# Reshaping a minibinder against ATP synthase subunit delta

A leucine in one of the target's helices sat ringed by the binder's leucine, methionine and phenylalanine side chains. The target was ATP synthase subunit delta from Bacillaceae, and the 72-residue minibinder met it with two helices and their flanking loops.

Target sequence: MKKHPVGFRYASALFEYAQENSLLDSIQQELDDVTQVFQETNLLDEVFKHSKMTSEEKKKIVRESFSSKVSDAVLNLLQILIDNRREQLYYTIAESYRSLVFEAKGIAEATVYTAKALSEEEKQAISQVFSKKANKNQLLINNVVDKDIIGGMRLRIGDSVYDGSVANQLARIQQRMMYGNVSR

Starting binder sequence: NPLDAGLSPEERREKRYIKRLLKNPEEIDGVEVEKVESSGGTVVEAIQELLLISMLRYAKEYGYHFNLRFNQ

Predicted structure:
Amino acid sequence: MKKHPVGFRYASALFEYAQENSLLDSIQQELDDVTQVFQETNLLDEVFKHSKMTSEEKKKIVRESFSSKVSDAVLNLLQILIDNRREQLYYTIAESYRSLVFEAKGIAEATVYTAKALSEEEKQAISQVFSKKANKNQLLINNVVDKDIIGGMRLRIGDSVYDGSVANQLARIQQRMMYGNVSR
Amino acid sequence: NPLDAGLSPEERREKRYIKRLLKNPEEIDGVEVEKVESSGGTVVEAIQELLLISMLRYAKEYGYHFNLRFNQ
């Protein structure tokens, strides 16, 4: 989904609330739960999109369903979306919130293109080397196998692309894993 | 505040309003309802069960129609 300016304002407000109250992780889990509710059935979507129900009736169903299962912040978010007729922004808000949490923790997502699938050890080694280059605490590696890659890997972190020279870095990473693990 | 970068004064006001409502649920216009406890399962399964119960009550009491679909 494309980034949406209105959705970002909702996510920013939720993020600031969560950060001030030390709830960043719990609210992320609750948003993941709400996202899964949307994905596994159409029940919530039918309520949100119902052409004849009033906002008050929609909010009553949401309160009955969520009040014992999510924090007041997430429950209030859903109710605010109903009142403002912005229910369609839910996924955008959840994704923007997740991105804000990752940014605050210094976590970046990276795509690594290789001719063959990487082992978990290779992913960890790439994460260690390239997180420092990207000035991040951690990279979450998504490995995409691309058999047309000739000799090495291509790494994308946001707008930055590392290719060609990464073959030497992988070889050095593999060398470090061999010697570092042996000399305890 | 770096999260306010690039926001107009109106957009900043809207963000502050949303944040205020998140802190103060009594300001959200709505109907109070009793909580309904589910019989258990994962959090997601419990929410789905409560949603269905509430929706069926509205369908019975007010004649609303829902086109329900469950993932296999």
């Amino acid at each position: 989904m494309k980034k949406h300016p209105v959705g970002f304002r909702y996510a920013s407000a939720l993020f600031e609330y969560a950060q001030e109250n030390s709830l960043l992780d719990s609210i992320q889990q609750e948003l993941d739960d709400v996202t899964q509710v949307f994905q596994e059935t159409n029940l919530l979507d039918e309520v949100f999109k119902h052409s004849k129900m009033t906002s008050e009736e929609k909010k009553k169903i949401v309160r009955e369903s969520f009040s014992s299962k999510v924090s007041d912040a997430v429950l209030n978010l859903l109710q605010i979306l109903i009142d403002n007729r912005r229910e369609q922004l839910y996924y955008t808000i959840a994704e923007s919130y997740r991105s804000l949490v990752f940014e605050a923790k210094g976590i970046a997502e990276a795509t690594v293109y290789t001719a063959k699938a990487l082992s978990e050890e290779e992913k960890q080694a790439i994460s260690q080397v390239f997180s420092k280059k990207a000035n991040k605490n951690q990279l979450l590696i998504n490995n995409v196998v691309d058999k047309d890659i000739i000799g090495g890997m291509r790494l994308r972190i946001g707008d930055s692309v590392y290719d060609g020279s990464v073959a030497n870095q992988l070889a050095r990473i593999q060398q470090r894993m061999m010697y570092g693990n042996v000399s305890r | 505040n770096p999260l306010d970068a690039g926001l107009s004064p109106e957009e900043r006001r809207e963000k502050r309003y949303i944040k205020r409502l998140l802190k103060n649920p009594e300001e959200i216009d709505g109907v109070e309802v009793e909580k309904v406890e589910s019989s258990g399962g994962t959090v997601v399964e419990a929410i789905q069960e409560l949603l269905l119960i509430s929706m069926l009550r509205y369908a019975k009491e007010y004649g609303y129609h829902f086109n329900l679909r469950f993932n296999q």

All structures and effects described here were computed, not measured. Each variant was made from the best design so far and compared with it.

## Leu51Lys and Leu52Phe

Predicted affinity following Leu51Lys and Leu52Phe turned out far lower. Both leucines, in the binder's second helix, had rested against target Leu43, the ringed leucine, and binder Leu51 also met target Leu44 and Ser65. The variant could not be placed reliably. Burying a charge among leucines was a plausible cause, though the bulkier phenylalanine may have contributed. Both replacements were discarded.

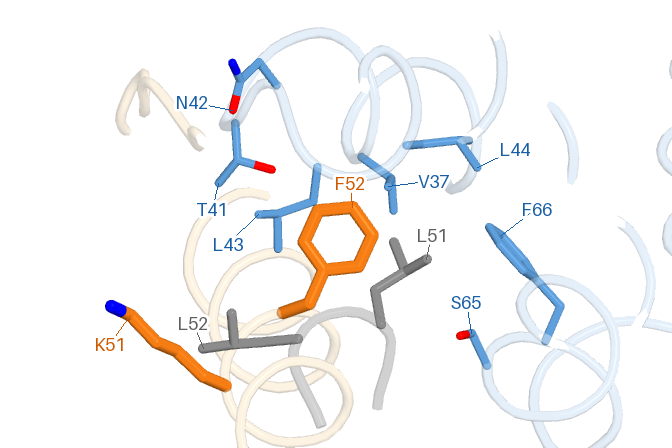
Leu51Lys and Leu52Phe overlaid on the earlier pose near target Leu43, Leu44 and Ser65, with old side chains gray, new ones orange and target residues blue. Each close-up shows one of several predicted models, with close polar atoms joined by dashes; the description keeps to bonds found in a majority of the models.

## Leu3Gln and Glu11Asp

According to the structural model, Leu3Gln with Glu11Asp left binding about the same. In the binder's opening loop, Leu3 had leaned on target Phe15 and Glu16, which glutamine only grazed. In the first helix, the shorter Asp11 preserved the salt bridge to target Arg9. The pair was not adopted.

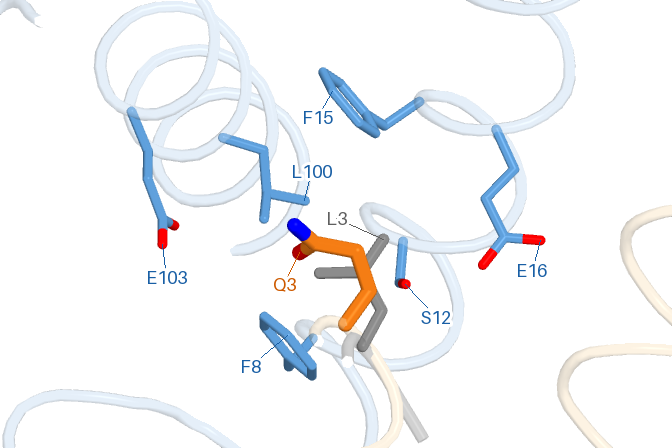
Leu3Gln beside target Ser12, Phe15 and Glu16.

## Ala46Met and Gln48Ser

Ala46Met and Gln48Ser left the design a far weaker predicted binder. In its second helix, Ala46 had touched target Lys69, while Gln48 had packed against and hydrogen-bonded to target Val37 and Thr41. No dependable bound arrangement emerged. Serine may have been too short, or methionine too bulky, and neither was kept.

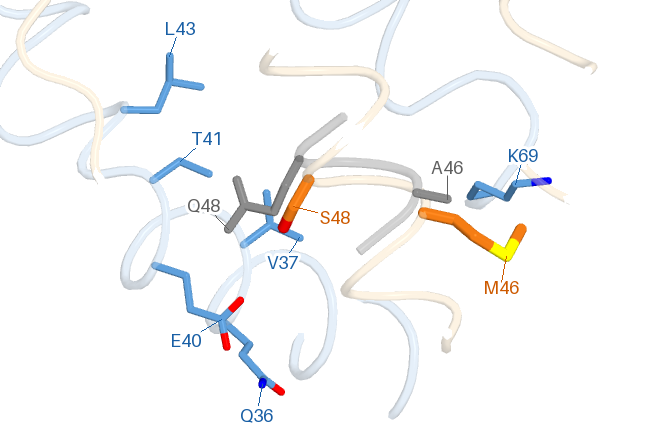
Ala46Met and Gln48Ser with target Val37, Thr41 and Lys69.

## Gln48Ile

Computed affinity after Gln48Ile came out higher. Isoleucine gave up the hydrogen bonds to target Thr41 and the Val37 backbone but still lay against both residues. Their methyl groups probably suited a nonpolar neighbor, which, unlike glutamine, sacrifices no hydrogen bonds to water on burial. Despite losing some packing elsewhere, this became the best design so far.

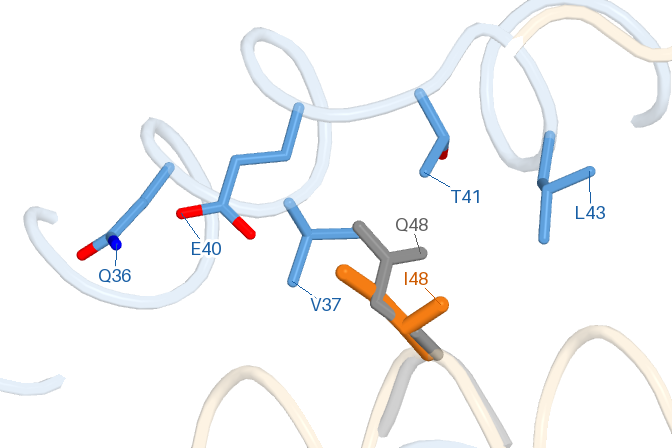
Gln48Ile beside target Val37 and Thr41.

## Pro25Tyr and Met55Ile

In the model, Pro25Tyr with Met55Ile increased binding. Pro25, in the loop after the binder's first helix, had hardly reached the target. Tyrosine lay against target Asn76, Gln79 and Ile80 and hydrogen-bonded to Lys59 and Asp83, a mixed surface suited to a ring with a polar tip. In the second helix, Ile55 kept methionine's contacts with target Leu43 and Val47. Both were carried forward, though this variant did not separate their effects.

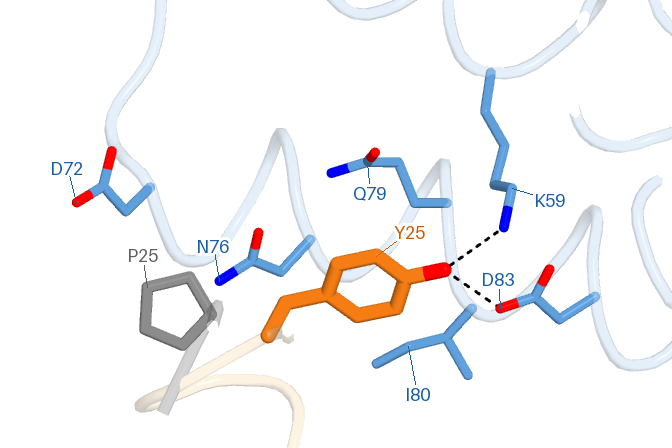
Pro25Tyr among target Lys59, Asn76, Gln79, Ile80 and Asp83.

## Pro2Glu, Glu11Asp, Glu26Pro and Asn67Asp

Pro2Glu, Glu11Asp, Glu26Pro and Asn67Asp made the design a stronger predicted binder. Its loop positions 2 and 26 had no lasting target contact before or after. Asp11 retained the salt bridge to target Arg9, and Asp67, in the closing loop, retained backbone hydrogen bonds to target Asn42 and Glu46. The contacts did not explain the gain. All four were carried forward.

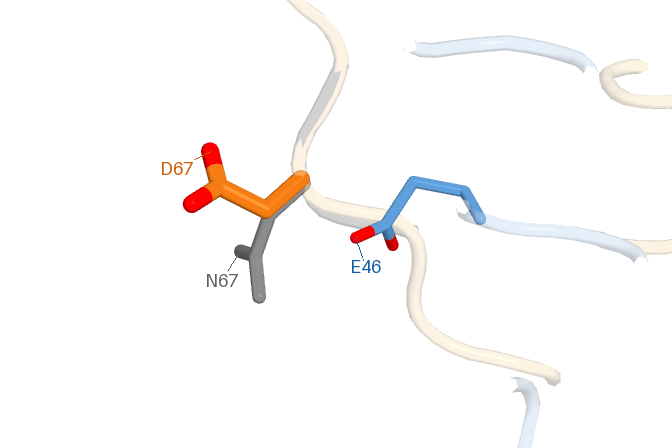
Asn67Asp beside target Glu46.

## Leu51Lys and Phe70Tyr

Modelled affinity following Leu51Lys and Phe70Tyr fell steeply. Phe70, in the binder's closing loop, had covered target Thr41 and Leu43, sharing the latter with binder Leu51. No reliable placement was found, and the pair was dropped. Both variants carrying Lys51 had now fared alike, casting suspicion on the buried charge, although it was never tested alone.

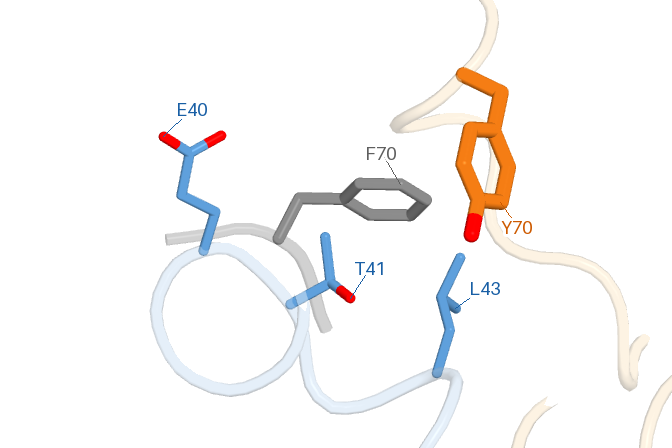
Phe70Tyr overlaid on the earlier pose near target Glu40, Thr41 and Leu43.

## Tyr58Ile and Arg69Lys

The model showed binding essentially unaffected by Tyr58Ile and Arg69Lys. In the binder's second helix, Ile58 kept contact with target Ile61 but lost Met53 and Glu57, while binder Ile55 newly reached Ile61, perhaps compensating. At loop position 69, the hydrogen bonds to target Asn42 used the backbone, so lysine preserved them. Neither replacement was retained.

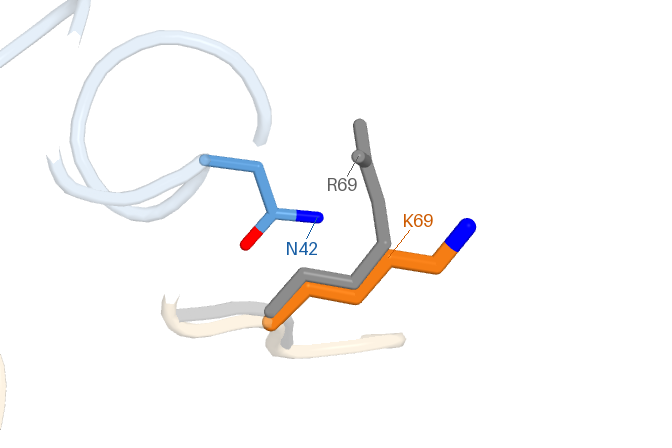
Arg69Lys beside target Asn42.

## Asp11Glu and Val43Pro

Asp11Glu and Val43Pro left an about equally good predicted binder. Either acid at binder position 11 paired with target Arg9, suggesting that charge mattered more than length. Binder position 43, early in the second helix, only skimmed target Asp33 as valine or proline. The best design so far stood.

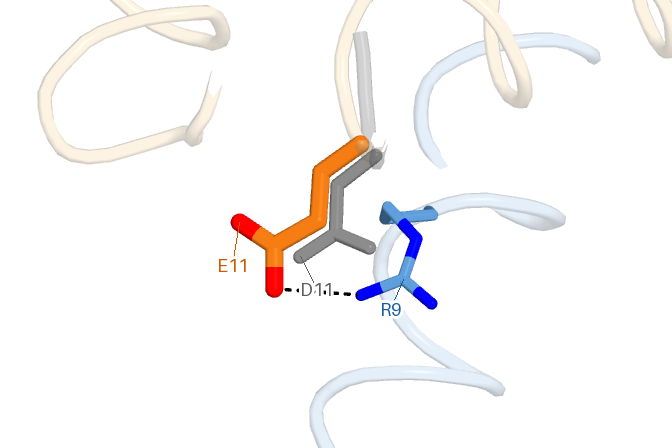
Asp11Glu beside target Arg9.

## Leu50Thr

Expected affinity after Leu50Thr was roughly unchanged. This second-helix leucine had rested on target Ser65, whereas threonine hydrogen-bonded to that residue's backbone and touched target Lys69. Binder Leu51 meanwhile lost its backbone hydrogen bond to Ser65, so gains and losses may have cancelled. Leucine stayed.

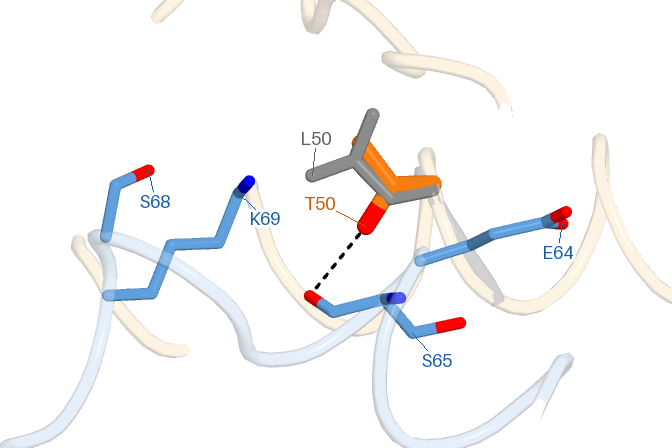
Leu50Thr near target Ser65 and Lys69.

## Leu22Val, Asn24Ser, Glu32Ser and Leu68Glu

According to the model, Leu22Val, Asn24Ser, Glu32Ser and Leu68Glu together decreased binding. Leu22, in the binder's first helix, had nestled among target Ala13, Leu14, Leu77 and Ile80, while the shorter valine met Tyr17 and Ala73 instead. Binder loop residue Leu68 had touched target Leu43 and Glu46, but glutamate held neither, possibly repelled by Glu46. Loop positions 24 and 32 had little contact to lose. Lost hydrophobic packing was a likely cause, though no single replacement could be blamed. None was kept.

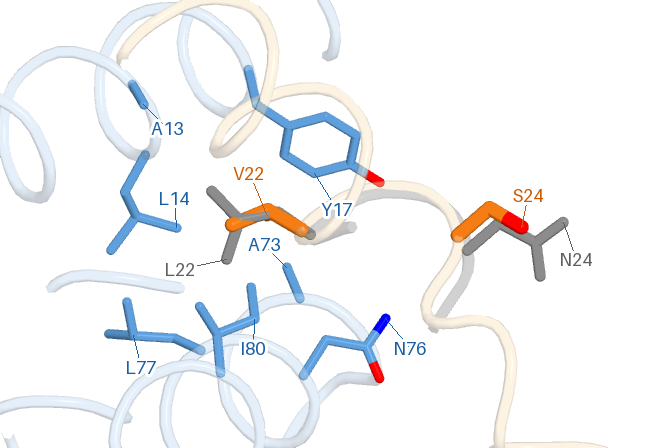
Leu22Val and Asn24Ser near target Ala13, Leu14, Asn76, Leu77 and Ile80.

## Tyr25Pro

Tyr25Pro left the design a weaker binder in the prediction. Restoring proline removed the hydrogen bonds to target Lys59 and Asp83 and the ring's packing, leaving only glancing contact with target Arg63 and Asn76. This lone reversal showed that tyrosine contributed in its own right, and it was retained.

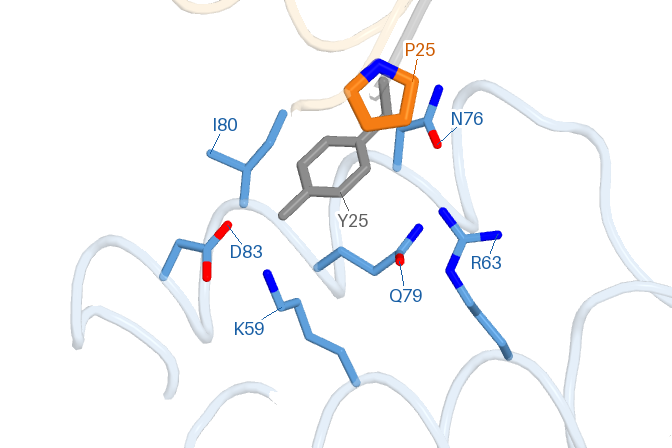
Tyr25Pro near target Lys59, Arg63, Asn76 and Asp83.

## Glu34Arg and Phe66Leu

Predicted affinity following Glu34Arg and Phe66Leu was much lower. In the binder's loops, Glu34 had merely brushed target Glu64, while Phe66 had lain against target His50 and Met53. Histidine and methionine both pair well with aromatic rings, so losing the ring may have hurt, but the variant gave no trustworthy complex and the charge reversal could also have mattered. Both were discarded.

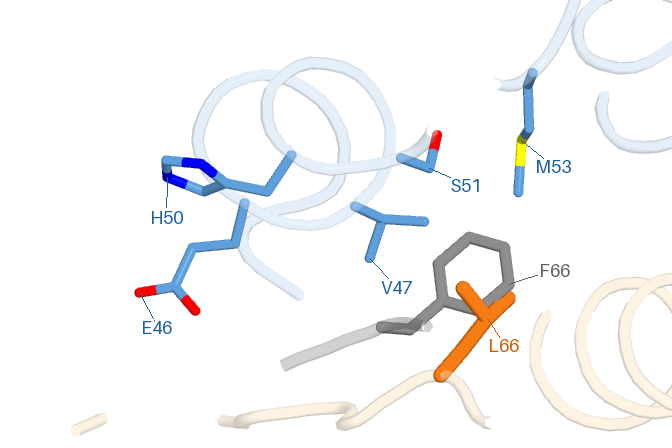
Phe66Leu beside target His50 and Met53.

## Val44Ile

In the structural model, Val44Ile made little difference to binding. This second-helix position still touched target Asp33 and Gln36 but no longer Val37, so the extra carbon apparently found nothing useful to fill. Valine stayed.

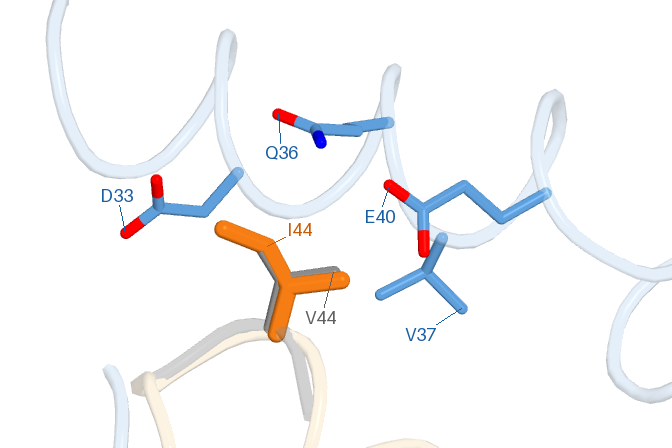
Val44Ile near target Asp33, Gln36 and Val37.

## Leu3Asp and Asp67His

Leu3Asp and Asp67His produced a weaker predicted binder. Its Leu3 had rested on target Ser12, Phe15 and Glu16, whereas aspartate made no stable contact. Because neutral glutamine had seemed tolerable there, repulsion from Glu16 was one possible reason. Binder His67 kept the backbone hydrogen bonds to target Asn42 and Glu46, but its share in the loss remained unknown. Neither was adopted.

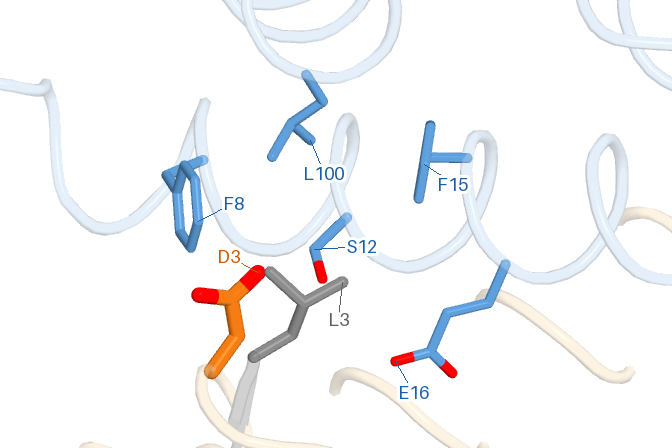
Leu3Asp near target Ser12, Phe15 and Glu16.

## The overall best design

The best design combined Pro2Glu, Glu11Asp, Pro25Tyr, Glu26Pro, Gln48Ile, Met55Ile and Asn67Asp. It was predicted to bind far better than the starting design, with a confidently modelled interface.

Final binder sequence: NELDAGLSPEDRREKRYIKRLLKNYPEIDGVEVEKVESSGGTVVEAIIELLLISILRYAKEYGYHFDLRFNQ

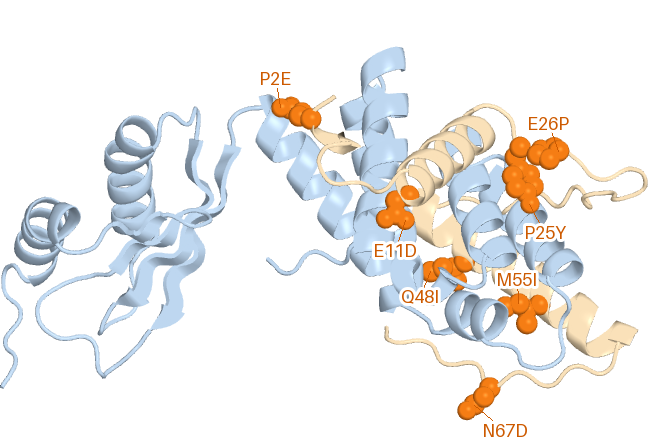
The whole final complex, with the target pale blue, the binder pale orange and side chains that differ from the start as orange spheres.

## What this target wants from a binder

The predictions favored a nonpolar face on the binder's second helix, with Ile48 against target Val37 and Thr41, and Leu51, Leu52 and Ile55 around target Leu43. They also favored tyrosine at binder position 25, reaching target Lys59 and Asp83. Ile48 and Tyr25 had the clearest support, from single replacements.

Less directly, they favored keeping leucines at binder positions 22 and 68 and an aromatic ring at 66. Either acid served at 11, opposite target Arg9, and positions 43, 44, 50, 58 and 69 tolerated the replacements tried.

The changes to avoid, each seen only in combination, were lysine at binder position 51, acids at 3 and 68, serine at 48, and smaller side chains at 22 and 66.